# Fitting an antibody Fv to an actinomycete acyltransferase

This site posed a problem of mixed chemistry: exposed hydrophobic side chains lay right beside charged ones, with a tryptophan and a valine flanked by arginines on a single strand. A binder to such a surface has to cover the greasy parts while leaving each charge access to water or a partner.

The target was an acyltransferase from Actinomycetes, possibly just one domain of it: MFCTCSHAIGSESQRAGPATVQSIVVGDGAWVGARSILMPGSVVGTGTIVAAGSVVTGVCSANSLYAGVPARWVRDL

The starting Fv was: VH: EVKLEESGGGLVQPGGSMKLSCVASGFTFSKLKMNWVRQSPEKGLEWVAEIAPKKRNYGTHYAESVKGRFTISRDDSKSSVYLQMNNLRPEDTGIYYCTRETRIGFDYWGQGTLVTVSA VL: DIVLTQSPASLAVSLGQRATISCRASESLTAGGRSFLNWFQQKPGQPPKLLIYSGSKLASGVPARFSGSGSGTDFSLNIHPMEEDDIAMYFCQQDYQIPRTFGGGTKLEIK

Here is the predicted structure of the unmutated complex.
Amino acid sequence: MFCTCSHAIGSESQRAGPATVQSIVVGDGAWVGARSILMPGSVVGTGTIVAAGSVVTGVCSANSLYAGVPARWVRDL
Amino acid sequence: EVKLEESGGGLVQPGGSMKLSCVASGFTFSKLKMNWVRQSPEKGLEWVAEIAPKKRNYGTHYAESVKGRFTISRDDSKSSVYLQMNNLRPEDTGIYYCTRETRIGFDYWGQGTLVTVSA
Amino acid sequence: DIVLTQSPASLAVSLGQRATISCRASESLTAGGRSFLNWFQQKPGQPPKLLIYSGSKLASGVPARFSGSGSGTDFSLNIHPMEEDDIAMYFCQQDYQIPRTFGGGTKLEIK
């Protein structure tokens, strides 16, 4: 699975269960690398790159590189 | 003029401990991520540890080979970054460089300090 | 971990000619239109010096005879024309994932 667009979402349009679906927010100009997992409730800030194979569990601030399992801030862009 | 000066290296026996220091000048130290990178003939250049600036809550990462044994820390008031190395092994032998990280990468390196771990 | 494989391990080039050093990554280093691949020069007794960042951008103070190219998993450093001052070790380095990793190095000599 490979994401190349600024609003790409890695996973979630699974069928809604009762009250169990949380949104995933991907900001303008963000890039989510291939095979990354965005957990429910996670946020990828504007212009942020999430490295391939990362697991995002919380908020990734804007204009940054995040990587790892769990994804952590690596540097500013 | 940017300067990074490492110190604290030397000879140590396996299982021993050592603390490296790096003093910075010529830039706003408190705003930049700092890294330790080591170099040996056997393994080449190997990233060791990083510590983020205050605005990133001084977050750290470590190479798997040193995790649990090494601790990176910084003191912004002294413009200094440190590497506490415990339970040293022969494979930790090498030249240890302090390097700053900007948006373009590791754009300035100190001269390095030699650490030798040998019986 | 992302493995960077440089080739050749050693290269001899005549003065004025072109030197080409390759770096292959075990995973793509290109995301969001950016390549997270840097090149360093290291002369004996000195620390590494940043030459190229983001695959192709020249670091401050680096002569224009150095250039970087490539994307994805395949990258090259070119030196043209080769000068005596360019005798050194050259390393590629990725800053896309943790741990940051370096290539094994290429020794560049005058033929």

Binder residues carry H: or L: for the heavy or light chain, and target residues have no prefix. Numbering runs sequentially along each chain and follows no antibody scheme. Every structure and outcome here came from computation, and none was measured. Each mutant was made from, and compared with, the best design so far, called the template.

## 1. L:Asp95Leu and L:Ile98Pro

The CDR-L3 pair L:Asp95Leu and L:Ile98Pro scored above the starting design and became the template. L:Asp95 had formed a salt bridge with Arg75, whereas the leucine only grazed Arg75 and Leu65. The proline kept the isoleucine's contact with Val74 and added Ala67.

Arg75 found a new salt-bridge partner in H:Glu101, though it lost its packing with L:Phe36 and now lay near the positive L:Arg100. H:His61 gained a hydrogen bond to Arg72. Wider nonpolar coverage with Arg75 still paired may explain the gain, but neither substitution was tested alone.

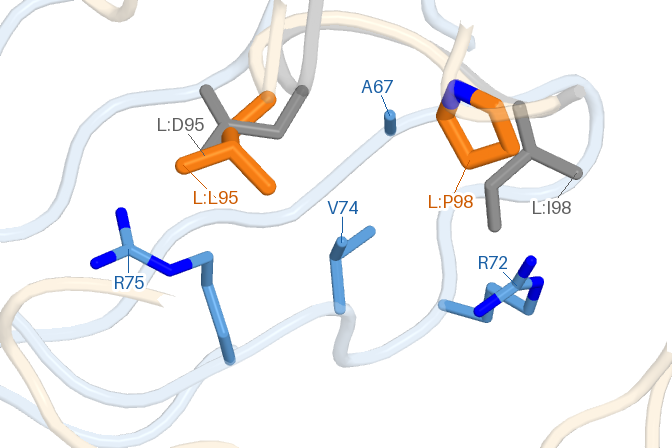
L:Ile98Pro and L:Asp95Leu, with old side chains in gray, new ones in orange, and target residues Ala67, Arg72, Val74 and Arg75 in blue. The close-ups each come from a single predicted structure, whose polar contacts are dashed; some don't hold up in repeat predictions, and the text doesn't count them.

## 2. L:Ala31Ile and L:Pro98Ala

Combining L:Ala31Ile with L:Pro98Ala gave a mutant that scored below the template. L:Ala31 had rested against Trp31, and L:Pro98 against Ala67 and Val74. The mutant could not be placed reliably, so its contacts were unknown. Isoleucine may have crowded the tryptophan, or losing proline may have loosened CDR-L3.

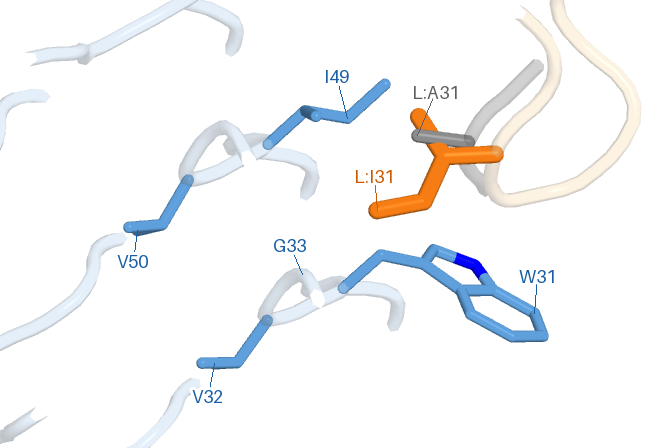
L:Ala31Ile beside target residues Trp31, Val32, Gly33, Ile49 and Val50.

## 3. H:Arg56His and H:Ile104Leu

With H:Arg56His and H:Ile104Leu, the design scored above the template, and both were carried forward. In CDR-H2, the arginine had hydrogen-bonded to Ser61 and Tyr66, paired with Asp76 and leaned on Trp73. Histidine engaged only Trp73, through packing and a hydrogen bond. Position H:104 in CDR-H3 brushed Arg75 before and after, while L:Pro98 gained contact with Arg72.

Giving up a salt bridge was therefore affordable. A compact ring may cost less to immobilize than a long, flexible arginine, although the leucine could also have contributed.

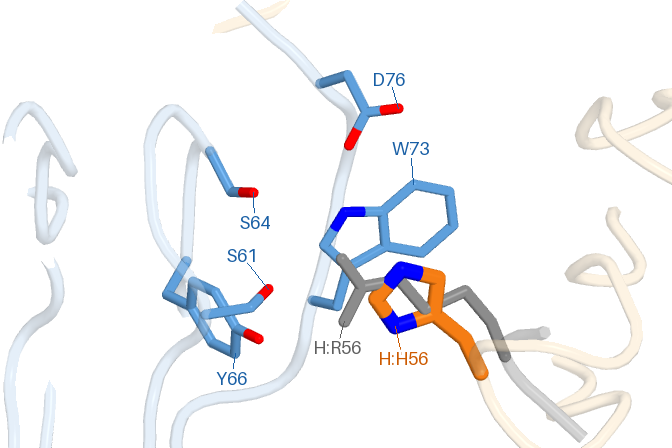
H:Arg56His with target residues Ser61, Ser64, Tyr66, Trp73 and Asp76.

## 4. H:Glu101Arg and L:Tyr96Trp

The mutant carrying H:Glu101Arg and L:Tyr96Trp scored far below the template and yielded no trustworthy pose. H:Glu101 in CDR-H3 had paired with Arg75, so reversing its charge probably replaced attraction with repulsion. L:Tyr96 in CDR-L3 had covered Ala51 and Leu65 and hydrogen-bonded to the Ala52 backbone, an arrangement that a larger indole might not reproduce. Either change could have been responsible.

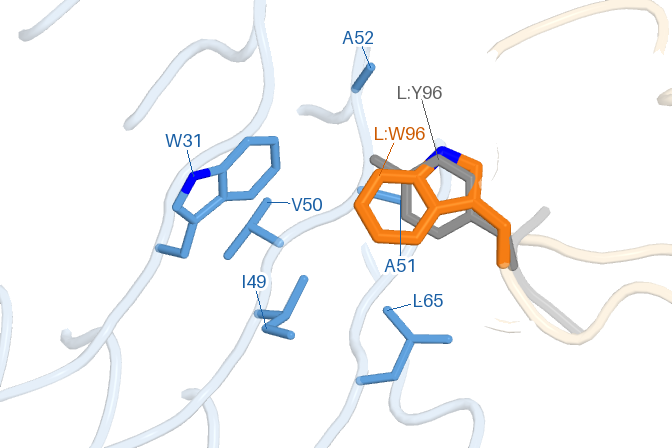
L:Tyr96Trp overlaid on the earlier design's pose, near target residues Trp31, Ala51, Ala52 and Leu65.

## 5. H:His56Leu and L:Ala31Asp

Together, H:His56Leu and L:Ala31Asp scored far below the template. Both positions had faced tryptophans, H:His56 at Trp73 and L:Ala31 at Trp31, and no dependable complex emerged afterward. A leucine side chain cannot hydrogen-bond, and aspartate is costly to strip of water against an aromatic face. Both were plausible penalties that this pair could not separate.

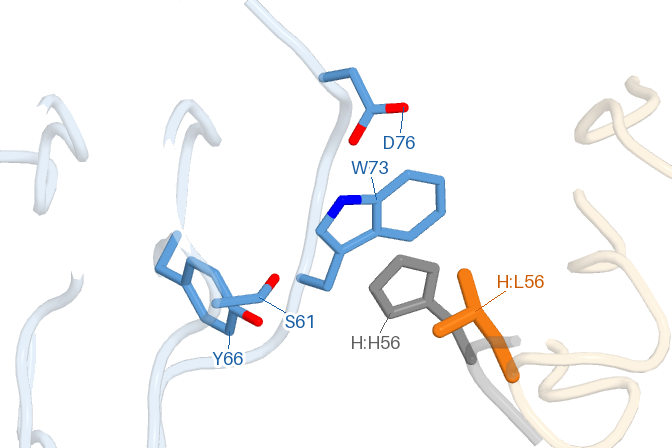
H:His56Leu superposed on the earlier design's pose, with target residues Ser61, Tyr66, Trp73 and Asp76.

## 6. L:Arg34Asn and L:Phe36Trp

In CDR-L1, L:Arg34Asn plus L:Phe36Trp scored far below the template. The arginine had lain against Ile49 and Leu77, a reminder that its long stem can serve as a hydrophobic surface. The shorter asparagine hardly reached Ile49. Tryptophan kept the phenylalanine's contacts with Leu65 and Leu77 but exchanged Ile49 for Arg75. Both positions thus withdrew from Ile49, which may account for the drop.

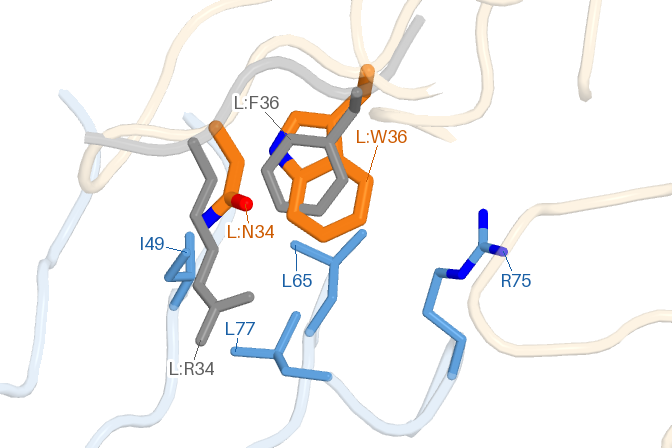
L:Phe36Trp and L:Arg34Asn with target residues Ile49, Leu65, Arg75 and Leu77.

## 7. L:Ala31Ser

On its own, L:Ala31Ser scored far below the template. Alanine's methyl group had sat against Trp31, and adding just a hydroxyl left the Fv without a credible pose. Taken with the isoleucine and aspartate mutants, this suggested that the position needed to be both small and nonpolar, though only serine was tested in isolation.

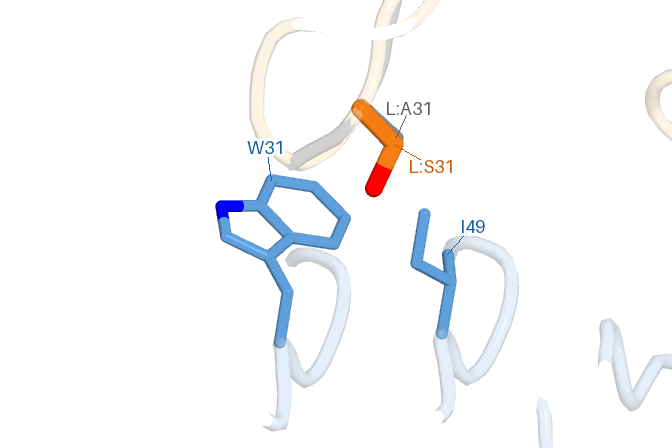
L:Ala31Ser placed on the earlier design's pose, beside target residues Trp31 and Ile49.

## 8. L:Arg100Trp

L:Arg100Trp scored above the template and was kept. The CDR-L3 arginine had held a positive charge close to Arg75, while the tryptophan packed against Val74. Removing repulsion and covering a hydrophobic side chain probably both helped.

The surroundings adjusted too. Arg75 gained packing from H:Glu101 and a backbone hydrogen bond with L:Leu95, L:Glu27 formed a salt bridge with Arg35, and H:Lys33 no longer sat near the like charge of Arg72. In exchange, H:Arg103 lost a backbone hydrogen bond with Arg75, and L:Pro98 left Val74.

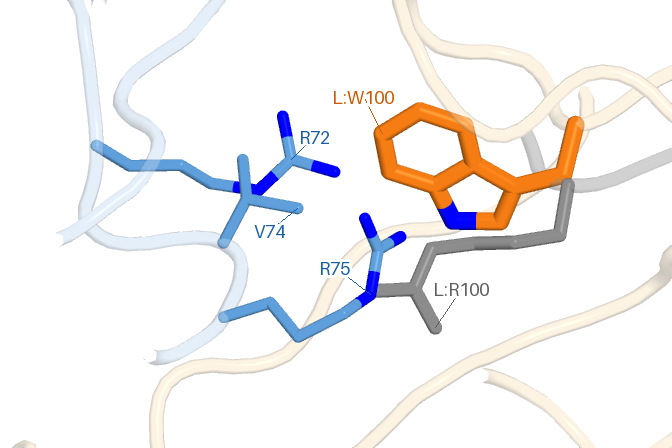
L:Arg100Trp with target residues Arg72, Val74 and Arg75.

## 9. H:Thr102Trp

Introducing H:Thr102Trp into CDR-H3 produced a mutant that scored below the new template. Threonine had only skimmed Arg75, and tryptophan found no lasting contact. H:Leu104 settled against Arg75, but packing was lost between H:Glu101 and Arg75, H:Arg103 and Leu77, and L:Pro98 and Arg72. H:Lys33 again approached Arg72. The added bulk seemingly disturbed the loop without covering anything itself.

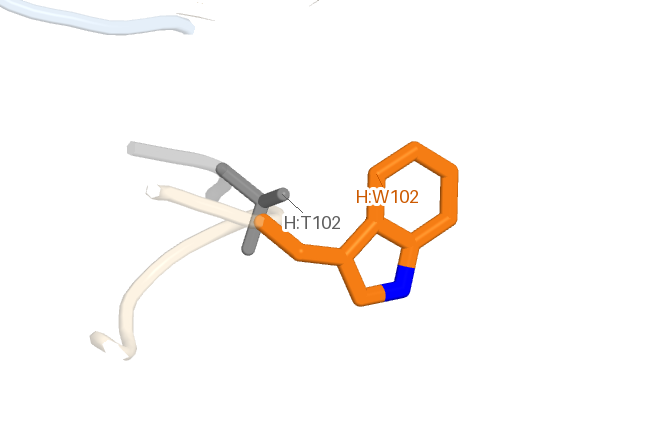
H:Thr102Trp, with no target residue near enough to be drawn.

## 10. H:Glu101Asp and H:Thr102Ile

The neighboring substitutions H:Glu101Asp and H:Thr102Ile scored below the template. Aspartate preserved the salt bridge to Arg75 but lacked the glutamate's packing against it, and isoleucine touched Arg75 as lightly as threonine had. The shorter acid or an altered loop shape could have been at fault.

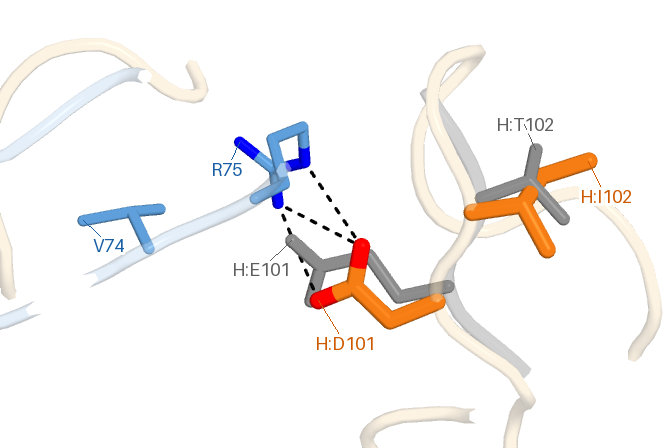
H:Glu101Asp and H:Thr102Ile beside target residues Val74 and Arg75.

## 11. H:Thr102Ile

Tested alone, H:Thr102Ile also scored below the template, so the previous loss could not be pinned on aspartate. Isoleucine made no persistent target contact. H:Arg103 traded packing on Leu77 for a hydrogen bond to its backbone, and the packing of H:Glu101 on Arg75 and L:Pro98 on Arg72 disappeared. The resemblance to the tryptophan mutant suggested that the small, polar threonine helped to position its neighbors.

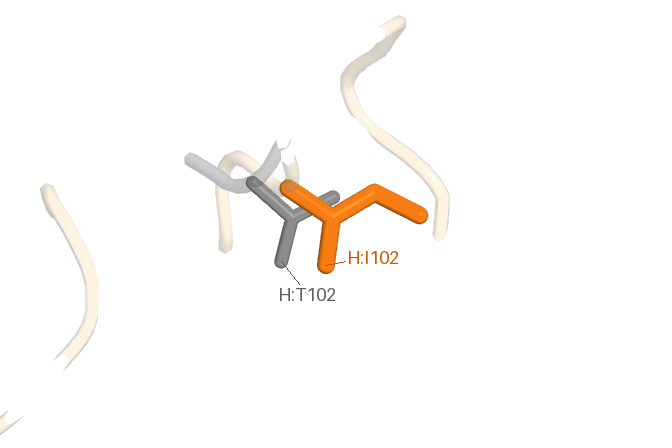
H:Thr102Ile, shown without target residues because none lay close enough.

## 12. L:Phe36Tyr

The single substitution L:Phe36Tyr scored below the template. Phenylalanine had spanned Ile49, Leu65 and Leu77, and tyrosine let go of Leu77. Its hydroxyl was presumably awkward on this aliphatic patch. Like tryptophan earlier, it covered only part of what phenylalanine had.

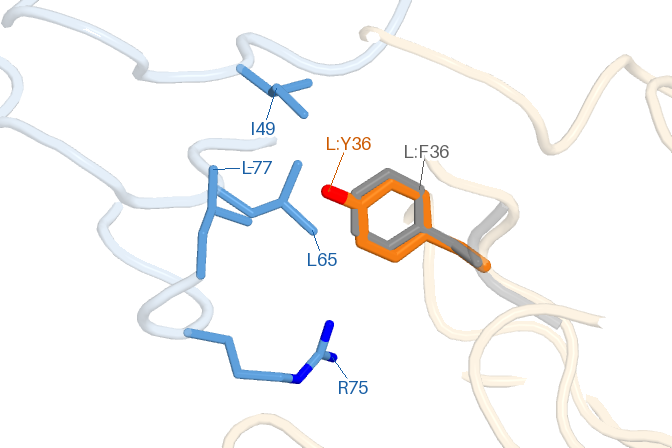
L:Phe36Tyr among target residues Ile49, Leu65, Arg75 and Leu77.

## 13. H:Lys33Thr and L:Phe36Tyr

When H:Lys33Thr accompanied L:Phe36Tyr, the mutant scored far below the template. The CDR-H1 lysine had lain along Trp73 and hydrogen-bonded to the Val74 backbone, whereas threonine scarcely met Trp73. Tyrosine this time held Ile49 and Leu77 but missed Leu65.

Arg72 lost its salt bridge with H:Glu50 and its packing with H:His61, and Arg75 its packing with H:Glu101. New contacts, from H:Thr60 to Arg72 and from L:Tyr96 to Trp31 and Ile49, did not compensate. Since tyrosine alone had cost less, losing the lysine's reach probably deepened the fall.

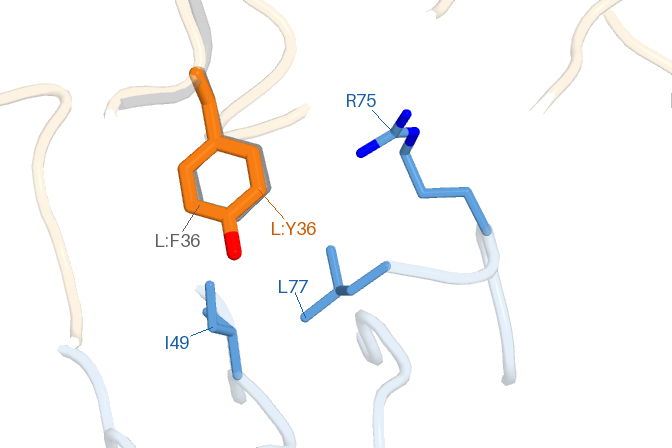
L:Phe36Tyr with the old binder overlaid on the new pose, near target residues Ile49, Arg75 and Leu77.

## 14. H:Arg103Lys

H:Arg103Lys scored about level with the template, which was retained. Lysine lay against Leu77 just as arginine had. This CDR-H3 contact apparently relied on the aliphatic stem that the two share, with no special need for a guanidinium group.

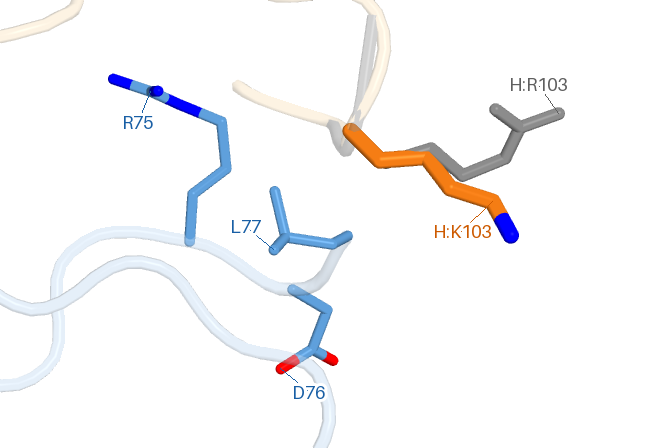
H:Arg103Lys next to target residues Arg75, Asp76 and Leu77.

## 15. H:Lys33Ala and H:His56Met

Pairing H:Lys33Ala with H:His56Met left the design scoring far below the template. Methionine maintained the packing on Trp73, but alanine held neither Trp73 nor the Val74 backbone. H:Lys55 gained a salt bridge with Asp76, while H:Glu101 stopped packing on Arg75 and L:Pro98 on Arg72. Shortening H:Lys33 had again coincided with a large loss, although methionine may have shared the blame.

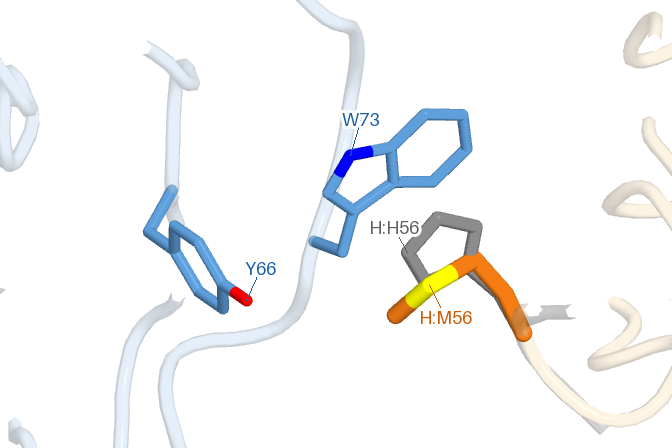
H:His56Met with target residues Tyr66 and Trp73.

## 16. H:Glu50Phe and H:Arg103Glu

The combination of H:Glu50Phe and H:Arg103Glu scored far below the template. In CDR-H2, phenylalanine gave up the salt bridge to Arg72 for contact with Val74. H:Glu103 still lay against Leu77 and added a backbone hydrogen bond with Arg75, as did H:Thr102. H:His56 also hydrogen-bonded to Trp73, and L:Gln97 met Ala51.

However, the salt bridge from L:Glu27 to Arg35 broke, and Arg75 lost its packing with H:Glu101 and its hydrogen bond with L:Leu95. Depriving target arginines of their acids likely outweighed the new contacts, though the share of each substitution stayed unknown.

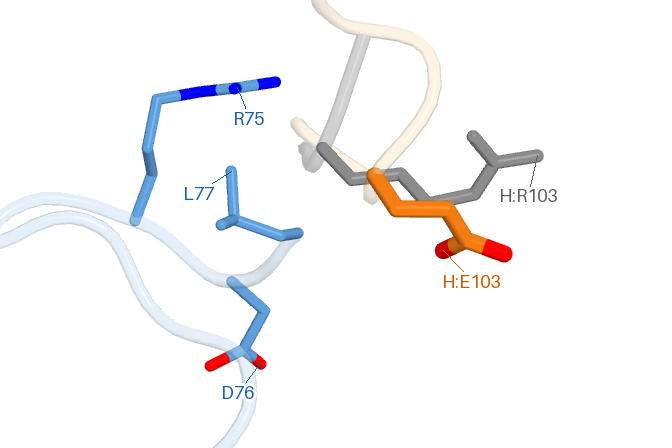
H:Arg103Glu alongside target residues Arg75, Asp76 and Leu77.

## The resulting design

The best design was mutant 8, which scored far above the start and had a confidently predicted interface. It carried H:Arg56His, H:Ile104Leu, L:Asp95Leu, L:Ile98Pro and L:Arg100Trp.

Its sequence was: VH: EVKLEESGGGLVQPGGSMKLSCVASGFTFSKLKMNWVRQSPEKGLEWVAEIAPKKHNYGTHYAESVKGRFTISRDDSKSSVYLQMNNLRPEDTGIYYCTRETRLGFDYWGQGTLVTVSA VL: DIVLTQSPASLAVSLGQRATISCRASESLTAGGRSFLNWFQQKPGQPPKLLIYSGSKLASGVPARFSGSGSGTDFSLNIHPMEEDDIAMYFCQQLYQPPWTFGGGTKLEIK

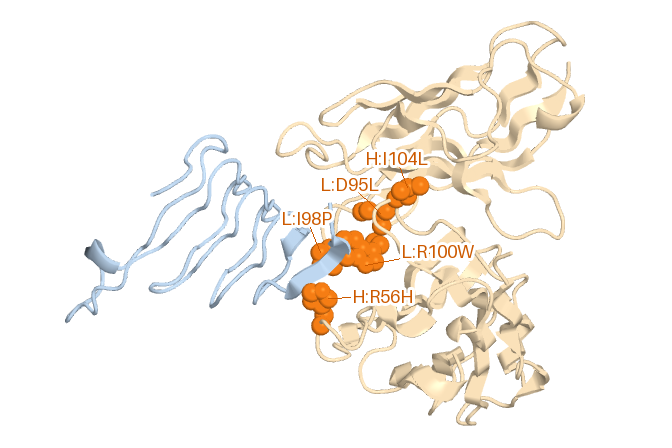
The whole final complex, with the target in pale blue, the binder in pale orange, and side chains that differ from the start as orange spheres.

## What this target wants from a binder

The predictions favored acids opposite the target's arginines: H:Glu50 at Arg72, H:Glu101 at Arg75 and L:Glu27 at Arg35. Along the strand, they favored the long H:Lys33 reaching across Trp73 to the Val74 backbone, H:His56 on Trp73, L:Trp100 over Val74 and L:Pro98 against Ala67 and Arg72.

On the remaining hydrophobic surface, they preferred a plain phenyl ring at L:36 across Ile49, Leu65 and Leu77, a small nonpolar residue at L:31 against Trp31, and L:Tyr96 over Ala51 and Leu65. Either arginine or lysine served at H:103, and threonine did best at H:102 despite its minimal contact.

The predictions argued against positive charges at H:101 or L:100 near Arg75, hydroxyls at L:31 or L:36, and larger hydrophobic residues at H:102. Shortening H:Lys33 or L:Arg34 and removing the acid at H:50 also looked costly, though that evidence came only from paired substitutions.